# Fitting a minibinder to a DUF4157 domain-containing protein

A tryptophan projects from one helix of the target, a DUF4157 domain-containing protein from the Terrabacteria group, offering a broad aromatic face beside a positively charged loop. The starting binder has 90 residues in three helices, two of which touch that ring. All structures and outcomes here are computed predictions, and none has been measured.

Target sequence: MAAIGEFFGEDFSRVRFLQMAAGSPAQHAGVLWAPRARAFAWSRNVLFPTGYETIYAGDAEWREENARTIAHELWHVLDFRRTGLIRWCWLYAREWRRHGLRKMRHAVHEVRAREAAAAFIKSEEFREARAKALSPQ

Starting binder: NNNNDEEDENARYLLVELYFTLSAALKTLPVKKAEKMFKEKIKIMKEEVQKIVDEDDSEASRKLVKLVDFIEKELKKVVKKKKKKKKKKQ

Predicted starting complex, target first:
Amino acid sequence: MAAIGEFFGEDFSRVRFLQMAAGSPAQHAGVLWAPRARAFAWSRNVLFPTGYETIYAGDAEWREENARTIAHELWHVLDFRRTGLIRWCWLYAREWRRHGLRKMRHAVHEVRAREAAAAFIKSEEFREARAKALSPQ
Amino acid sequence: NNNNDEEDENARYLLVELYFTLSAALKTLPVKKAEKMFKEKIKIMKEEVQKIVDEDDSEASRKLVKLVDFIEKELKKVVKKKKKKKKKKQ
């Protein structure tokens, strides 16, 4: 997603976009416990429980809902890059104690990711890249 | 109540995300530090979920308990695997 990298001012060329292995514990966890979750970010990876083809592959990434999901997860990748996994877990647990589990949508990590994704979707970079990608040859 | 259902699913999403990230973090740590982090984070998870059950014992809050139990079992495997590798190299 070159447009997202341009908008955030970051290089995401080494990020891996992967389908979780069929029947794996990771896929099972996502599907069973968080079935509305479309993607997860982890270190330099964006992982799709089942939706790689419908969210990311081909032209799918240019649908607004899919682009929003991808930008949201790439913000988490940036956050992991800047913070490190161990410190991220510590800061996340601190947010959890502050807000309570049911109100974790207010955790700073999630608020910033949602805001960044929303800003990207409204950006000229997204509009222009989407128009170029979806135009005939 | 629809608002509570959405909050509870968001809570489960965030717990699953934390599980993936914590699993990766534990794999990078020395055995003693991994054990300490595992015990500390599981304790926090259980405490926070128990507060929810104490305030609102429901199907949704019981799902959170089950999810934390699942996470504990899976992360314990990560720590145990690290211990077995250390023993095998001795």

The tryptophan is target W96. Each mutant is made from the working design, the best binder so far, and compared with it. Mutations always refer to the binder.

## E17→L + L67→I

True or false: E17→L + L67→I is predicted to outperform the starting design? False, it underperforms and is set aside.

In the binder's first helix, E17 lies near the like charges of target E73 and E110, while L67, in the third, rests on target W33. The mutant cannot be placed reliably, so its contacts offer no explanation, and neither mutation can be blamed alone.

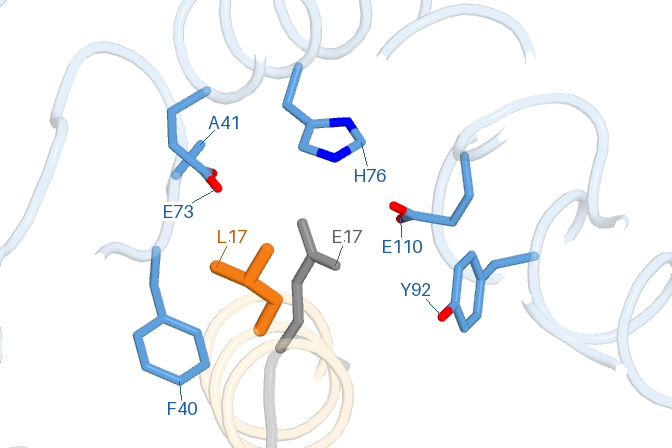
E17→L, with the mutant laid onto the earlier pose, shows the old side chain in gray, the new in orange, and target residues including E73, Y92 and E110 in blue. The close-ups each come from a single predicted structure, whose polar contacts are dashed; the text follows the consensus of the predictions, so the two can differ.

## A11→V + L14→S

Does A11→V + L14→S weaken the predicted interaction? No, it tightens greatly, and this mutant becomes the working design.

Both positions lie in the first helix. V11 keeps alanine's contact with target L101 and adds R102. L14 touches target Y92, M104 and E110, whereas S14 keeps only M104. Binder E55 also gains a salt bridge to target R102. A small polar residue may suit the space beside the target's glutamate better than leucine, but this pair cannot settle the credit.

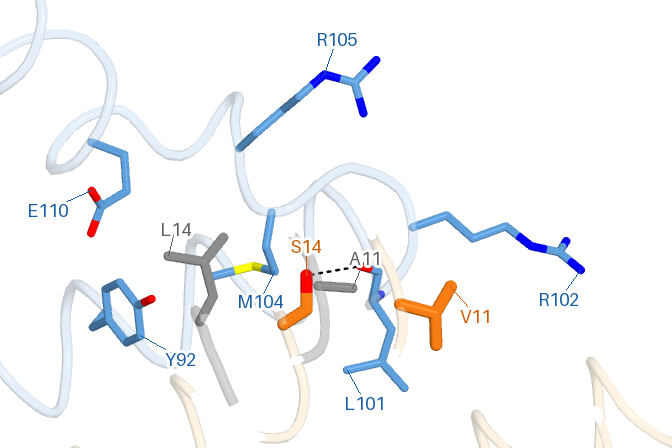
A11→V + L14→S beside target Y92, L101, R102, M104 and E110.

## V11→W + F20→L

How would V11→W + F20→L change the modelled interaction? It would weaken it sharply, so neither mutation is kept.

V11 sits against target L101 and R102, and F20, farther along the helix, covers target M20, A26 and F40. No dependable pose emerges for the mutant. Tryptophan may crowd the target's loop, leucine may underfill the hydrophobic patch, or both.

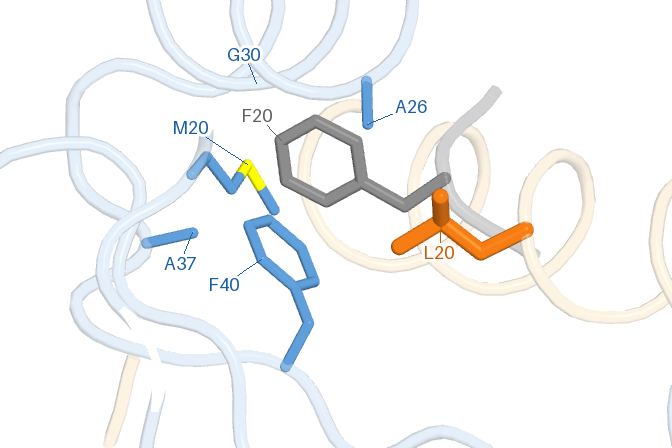
F20→L beside target M20, A26 and F40.

## A25→T + E48→K

Is A25→T + E48→K expected to improve or spoil binding? It is expected to spoil it badly, and the working design stands.

A25, late in the first helix, only grazes target C89, while E48, in the second, lies against target W96. The mutant's placement is uncertain. Lysine could be repelled by nearby target R97, and branched threonine suits a helix less well than alanine, but both reasons are conjecture.

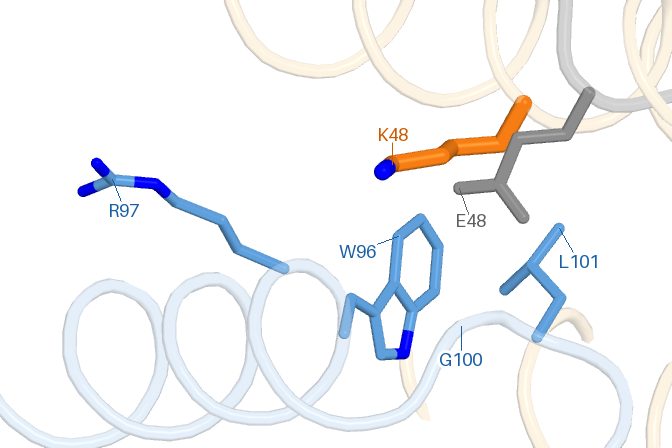
E48→K beside target W96, R97 and L101.

## E17→L + T21→N

Where does E17→L + T21→N land in the predictions relative to the working design? Above it, so both mutations are carried forward.

E17 has no stable partner, but L17 lies against target W88 and Y92. One helical turn away, T21 touches only target W88. N21 adds target F80 and L85 and hydrogen bonds to the backbone of target A41 and S43. Leucine plausibly suits the aromatic surface, while the amide satisfies backbone groups. Since E17→L also appears in a losing pair, its companion mutation or background evidently matters.

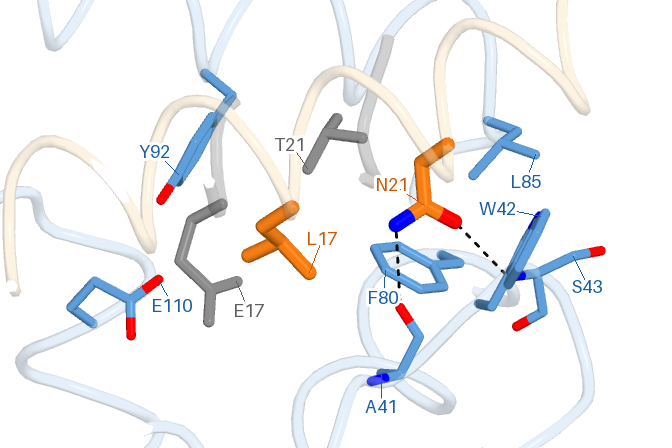
E17→L + T21→N beside target A41, S43, F80, L85 and Y92.

## A25→Y

True or false: A25→Y would beat the working design in predicted binding? False, it falls far short and is dropped.

Tyrosine touches target L85 and I86, just as alanine now does. However, binder L29 and M37 lose target I86, and binder N21 loses target W88. The large ring probably props the surfaces apart.

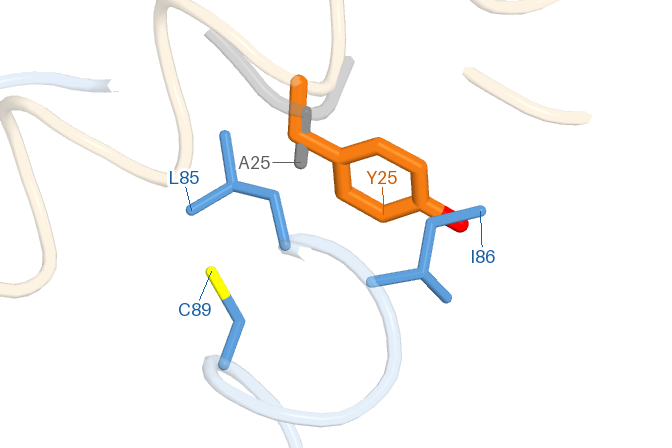
A25→Y beside target L85, I86 and C89.

## A25→L + M45→H

Does A25→L + M45→H weaken the computed interaction? Yes, severely, and the pair is discarded.

L25 trades alanine's contacts with target L85 and I86 for C89 and W90. In the second helix, H45 touches target W96 as methionine does. Binder S14 loses a hydrogen bond it has by now formed with that tryptophan, and binder L17 loses target W88. Bulk at position 25 may again shift the helix, though histidine could share the blame.

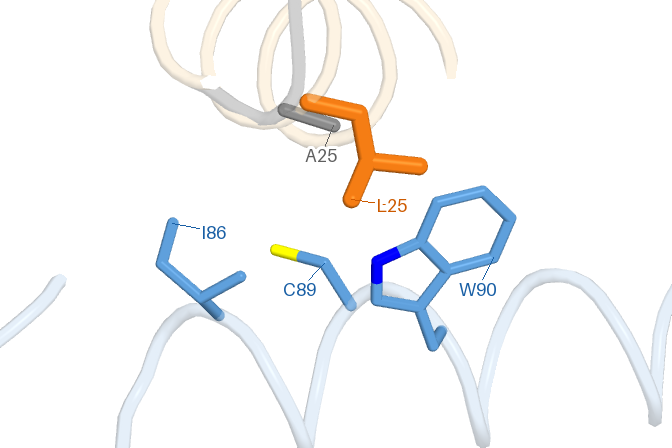
A25→L, with the old binder laid onto the new pose, beside target I86, C89 and W90.

## V11→A

How would V11→A change the predicted interaction? It would strengthen it, making this the working design.

Alanine touches target L101 and R102 just as valine does. Binder E7 regains a salt bridge to target K103, and binder V16 again meets target A29. The smaller residue may let the helix settle against the loop. This reversal also suggests that L14→S drives the earlier large gain, although the background has since changed.

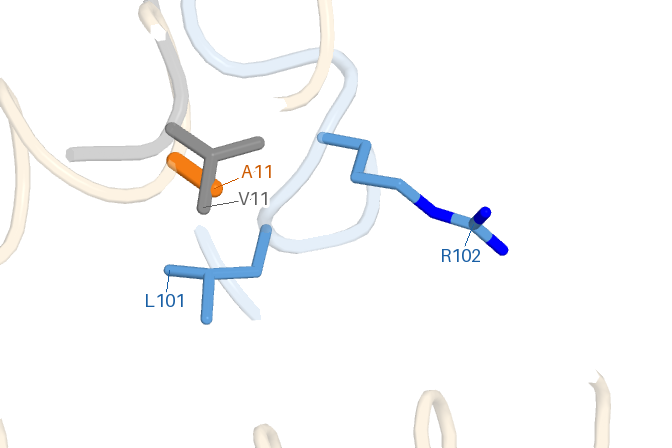
V11→A beside target L101 and R102.

## E9→D

Does E9→D tend to improve or spoil modelled binding? It seems to do neither, so E9 stays.

Early in the first helix, E9 touches target A34, P35 and R36 and hydrogen bonds to that arginine's backbone. The shorter aspartate reaches only R36 but forms a salt bridge with it, perhaps an even trade.

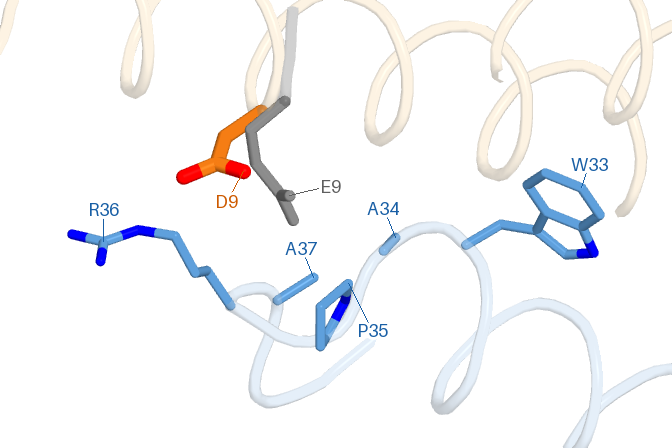
E9→D beside target A34, P35 and R36.

## A25→G

Where is A25→G predicted to land against the working design? On par, and alanine remains.

Glycine hardly reaches target L85 and I86, which alanine's methyl group contacts, and binder M37 loses target C89. These contacts appear to contribute little, so the position seems to need smallness more than packing.

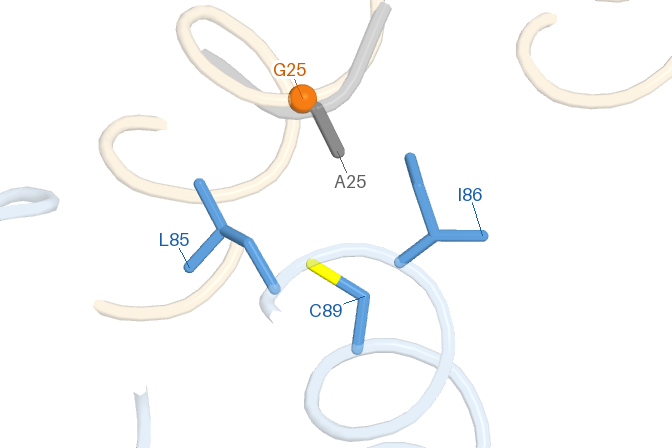
A25→G beside target L85, I86 and C89.

## E74→N

True or false: E74→N is expected to bind better than the working design? False, the two roughly tie, and E74 is retained.

In the third helix, E74 leans on target P25, whereas N74 merely brushes target A26. First-helix contacts shift too, losing target A29 at two positions while adding target Q27 and G30. Position 74 looks peripheral.

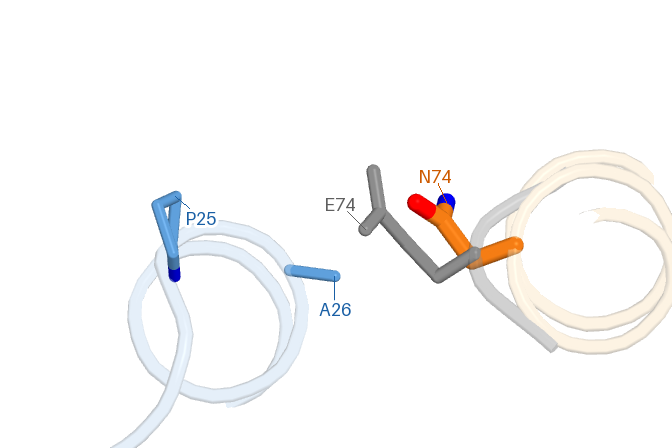
E74→N beside target P25 and A26.

## E7→Q + N21→R

Does E7→Q + N21→R weaken the modelled interaction? Yes, and the mutant is left behind.

Neutral Q7, early in the first helix, loses the salt bridge to target K103. R21 keeps asparagine's packing partners and adds target H76, but its backbone hydrogen bonds now reach only target A41, without S43. Binder E9 also loses its hydrogen bond to target R36. The missing polar contacts may explain the decline, with either mutation contributing.

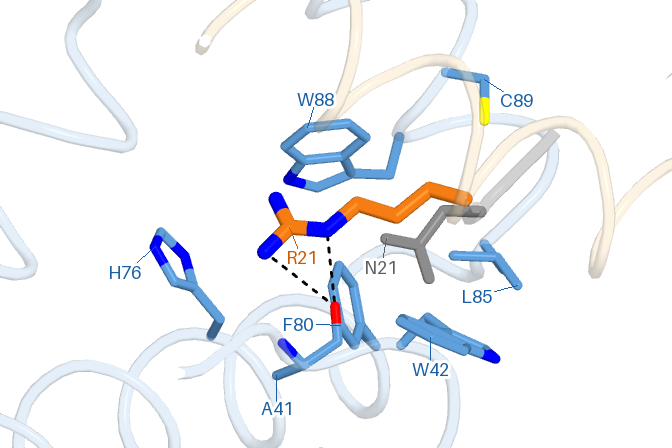
N21→R beside target A41, H76, F80, L85 and W88.

## M45→Y

How would M45→Y change the computed interaction? It likely wouldn't, so methionine stays.

Both side chains rest on target W96, which seems to accept a flexible chain or an aromatic ring here. A new salt bridge from binder D56 to target R102 brings no evident benefit.

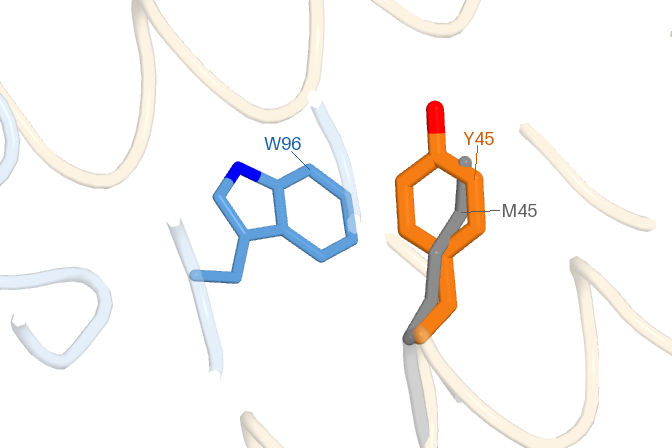
M45→Y beside target W96.

## L17→M + E47→S

Is L17→M + E47→S predicted to help or harm binding? Apparently neither, and the working design is unchanged.

M17 preserves leucine's contacts with target W88 and Y92 and adds H76, as suits a similar but longer hydrophobic chain. In the second helix, S47 gives up glutamate's salt bridge to target R97, and binder E48 loses its own. Either both mutations matter little or their effects cancel.

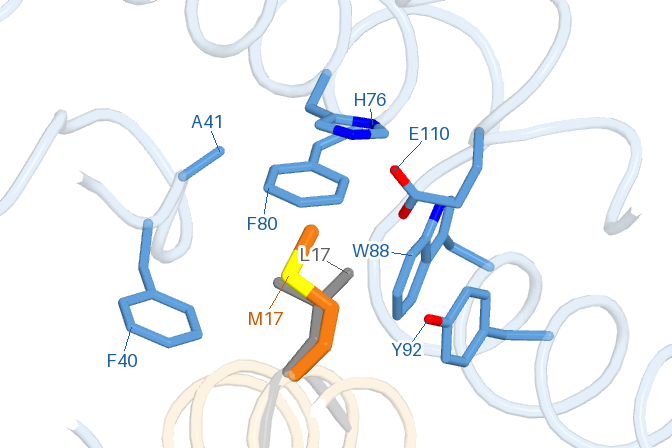
L17→M beside target H76, W88 and Y92.

## E47→R

Where do the predictions place E47→R relative to the working design? About level, so it is not adopted.

Arginine finds no lasting partner, and the salt bridges from binder E47 and E48 to target R97 disappear. Binder K51 also ceases to sit near that like charge, which may compensate. These bridges seem dispensable, as water-exposed ones often are.

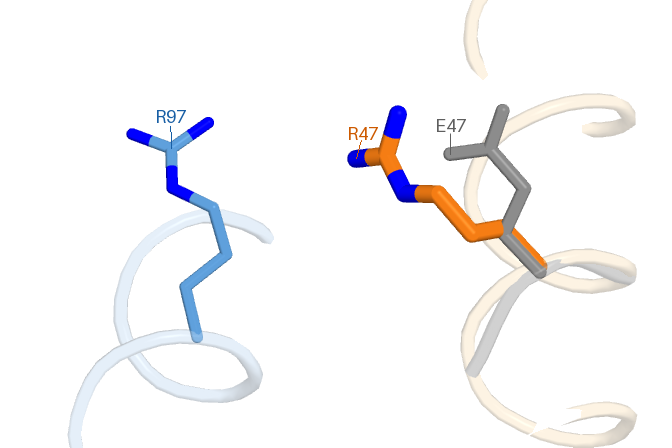
E47→R beside target R97.

## A11→Y + L18→I

True or false: A11→Y + L18→I would outperform the working design in modelled binding? False, it does far worse and is rejected.

Y11 still touches target L101 and R102, and I18, midway along the first helix, keeps leucine's contacts with target C89, Y92 and W96. Yet binder E7 loses its salt bridge to target K103, and binder M37 loses target C89. Crowding at position 11 would fit alanine's advantage over valine, but isoleucine's branching could also hurt.

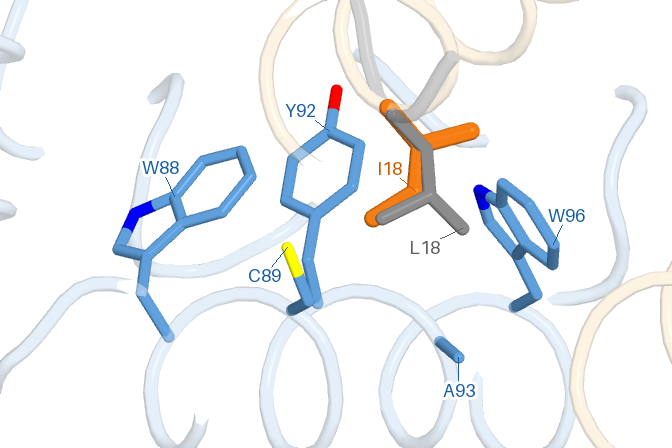
L18→I beside target C89, Y92 and W96.

## What this target wants from a binder

The best design is the one reached with V11→A. It differs from the start by L14→S + E17→L + T21→N and is predicted to bind far better, with a confidently modelled interface.

Final binder: NNNNDEEDENARYSLVLLYFNLSAALKTLPVKKAEKMFKEKIKIMKEEVQKIVDEDDSEASRKLVKLVDFIEKELKKVVKKKKKKKKKKQ

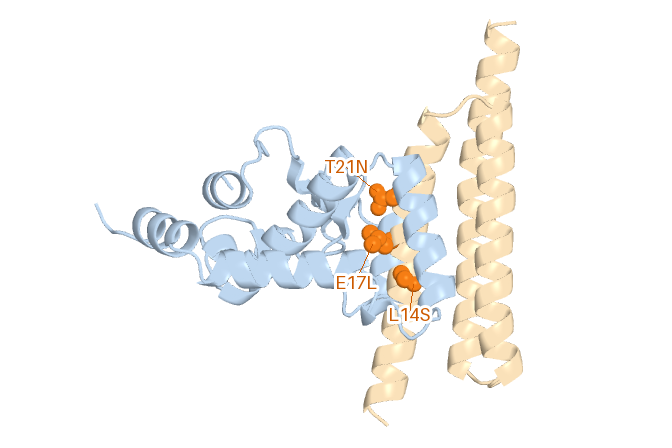
The final complex, with the target pale blue, the binder pale orange, and side chains that differ from the start as orange spheres.

The predictions favor an interface carried by the binder's first helix. They favor small, polar S14 hydrogen bonding to target W96, leucine or perhaps methionine at 17 against target W88 and Y92, and the N21 amide reaching the backbone of target A41 and S43. None of these is tested alone. Hydrophobic L18 and F20 extend the packing, and E7 pairs with target K103, though these too are changed only in pairs. From the second helix, methionine or tyrosine at 45 can cover target W96.

The predictions tolerate the changes tried at binder positions 9, 47 and 74, and tentatively disfavor positive charge at 21 and 48. Most consistently, they favor avoiding bulk where the first helix runs close to the target, with alanine at 11 and alanine or glycine at 25.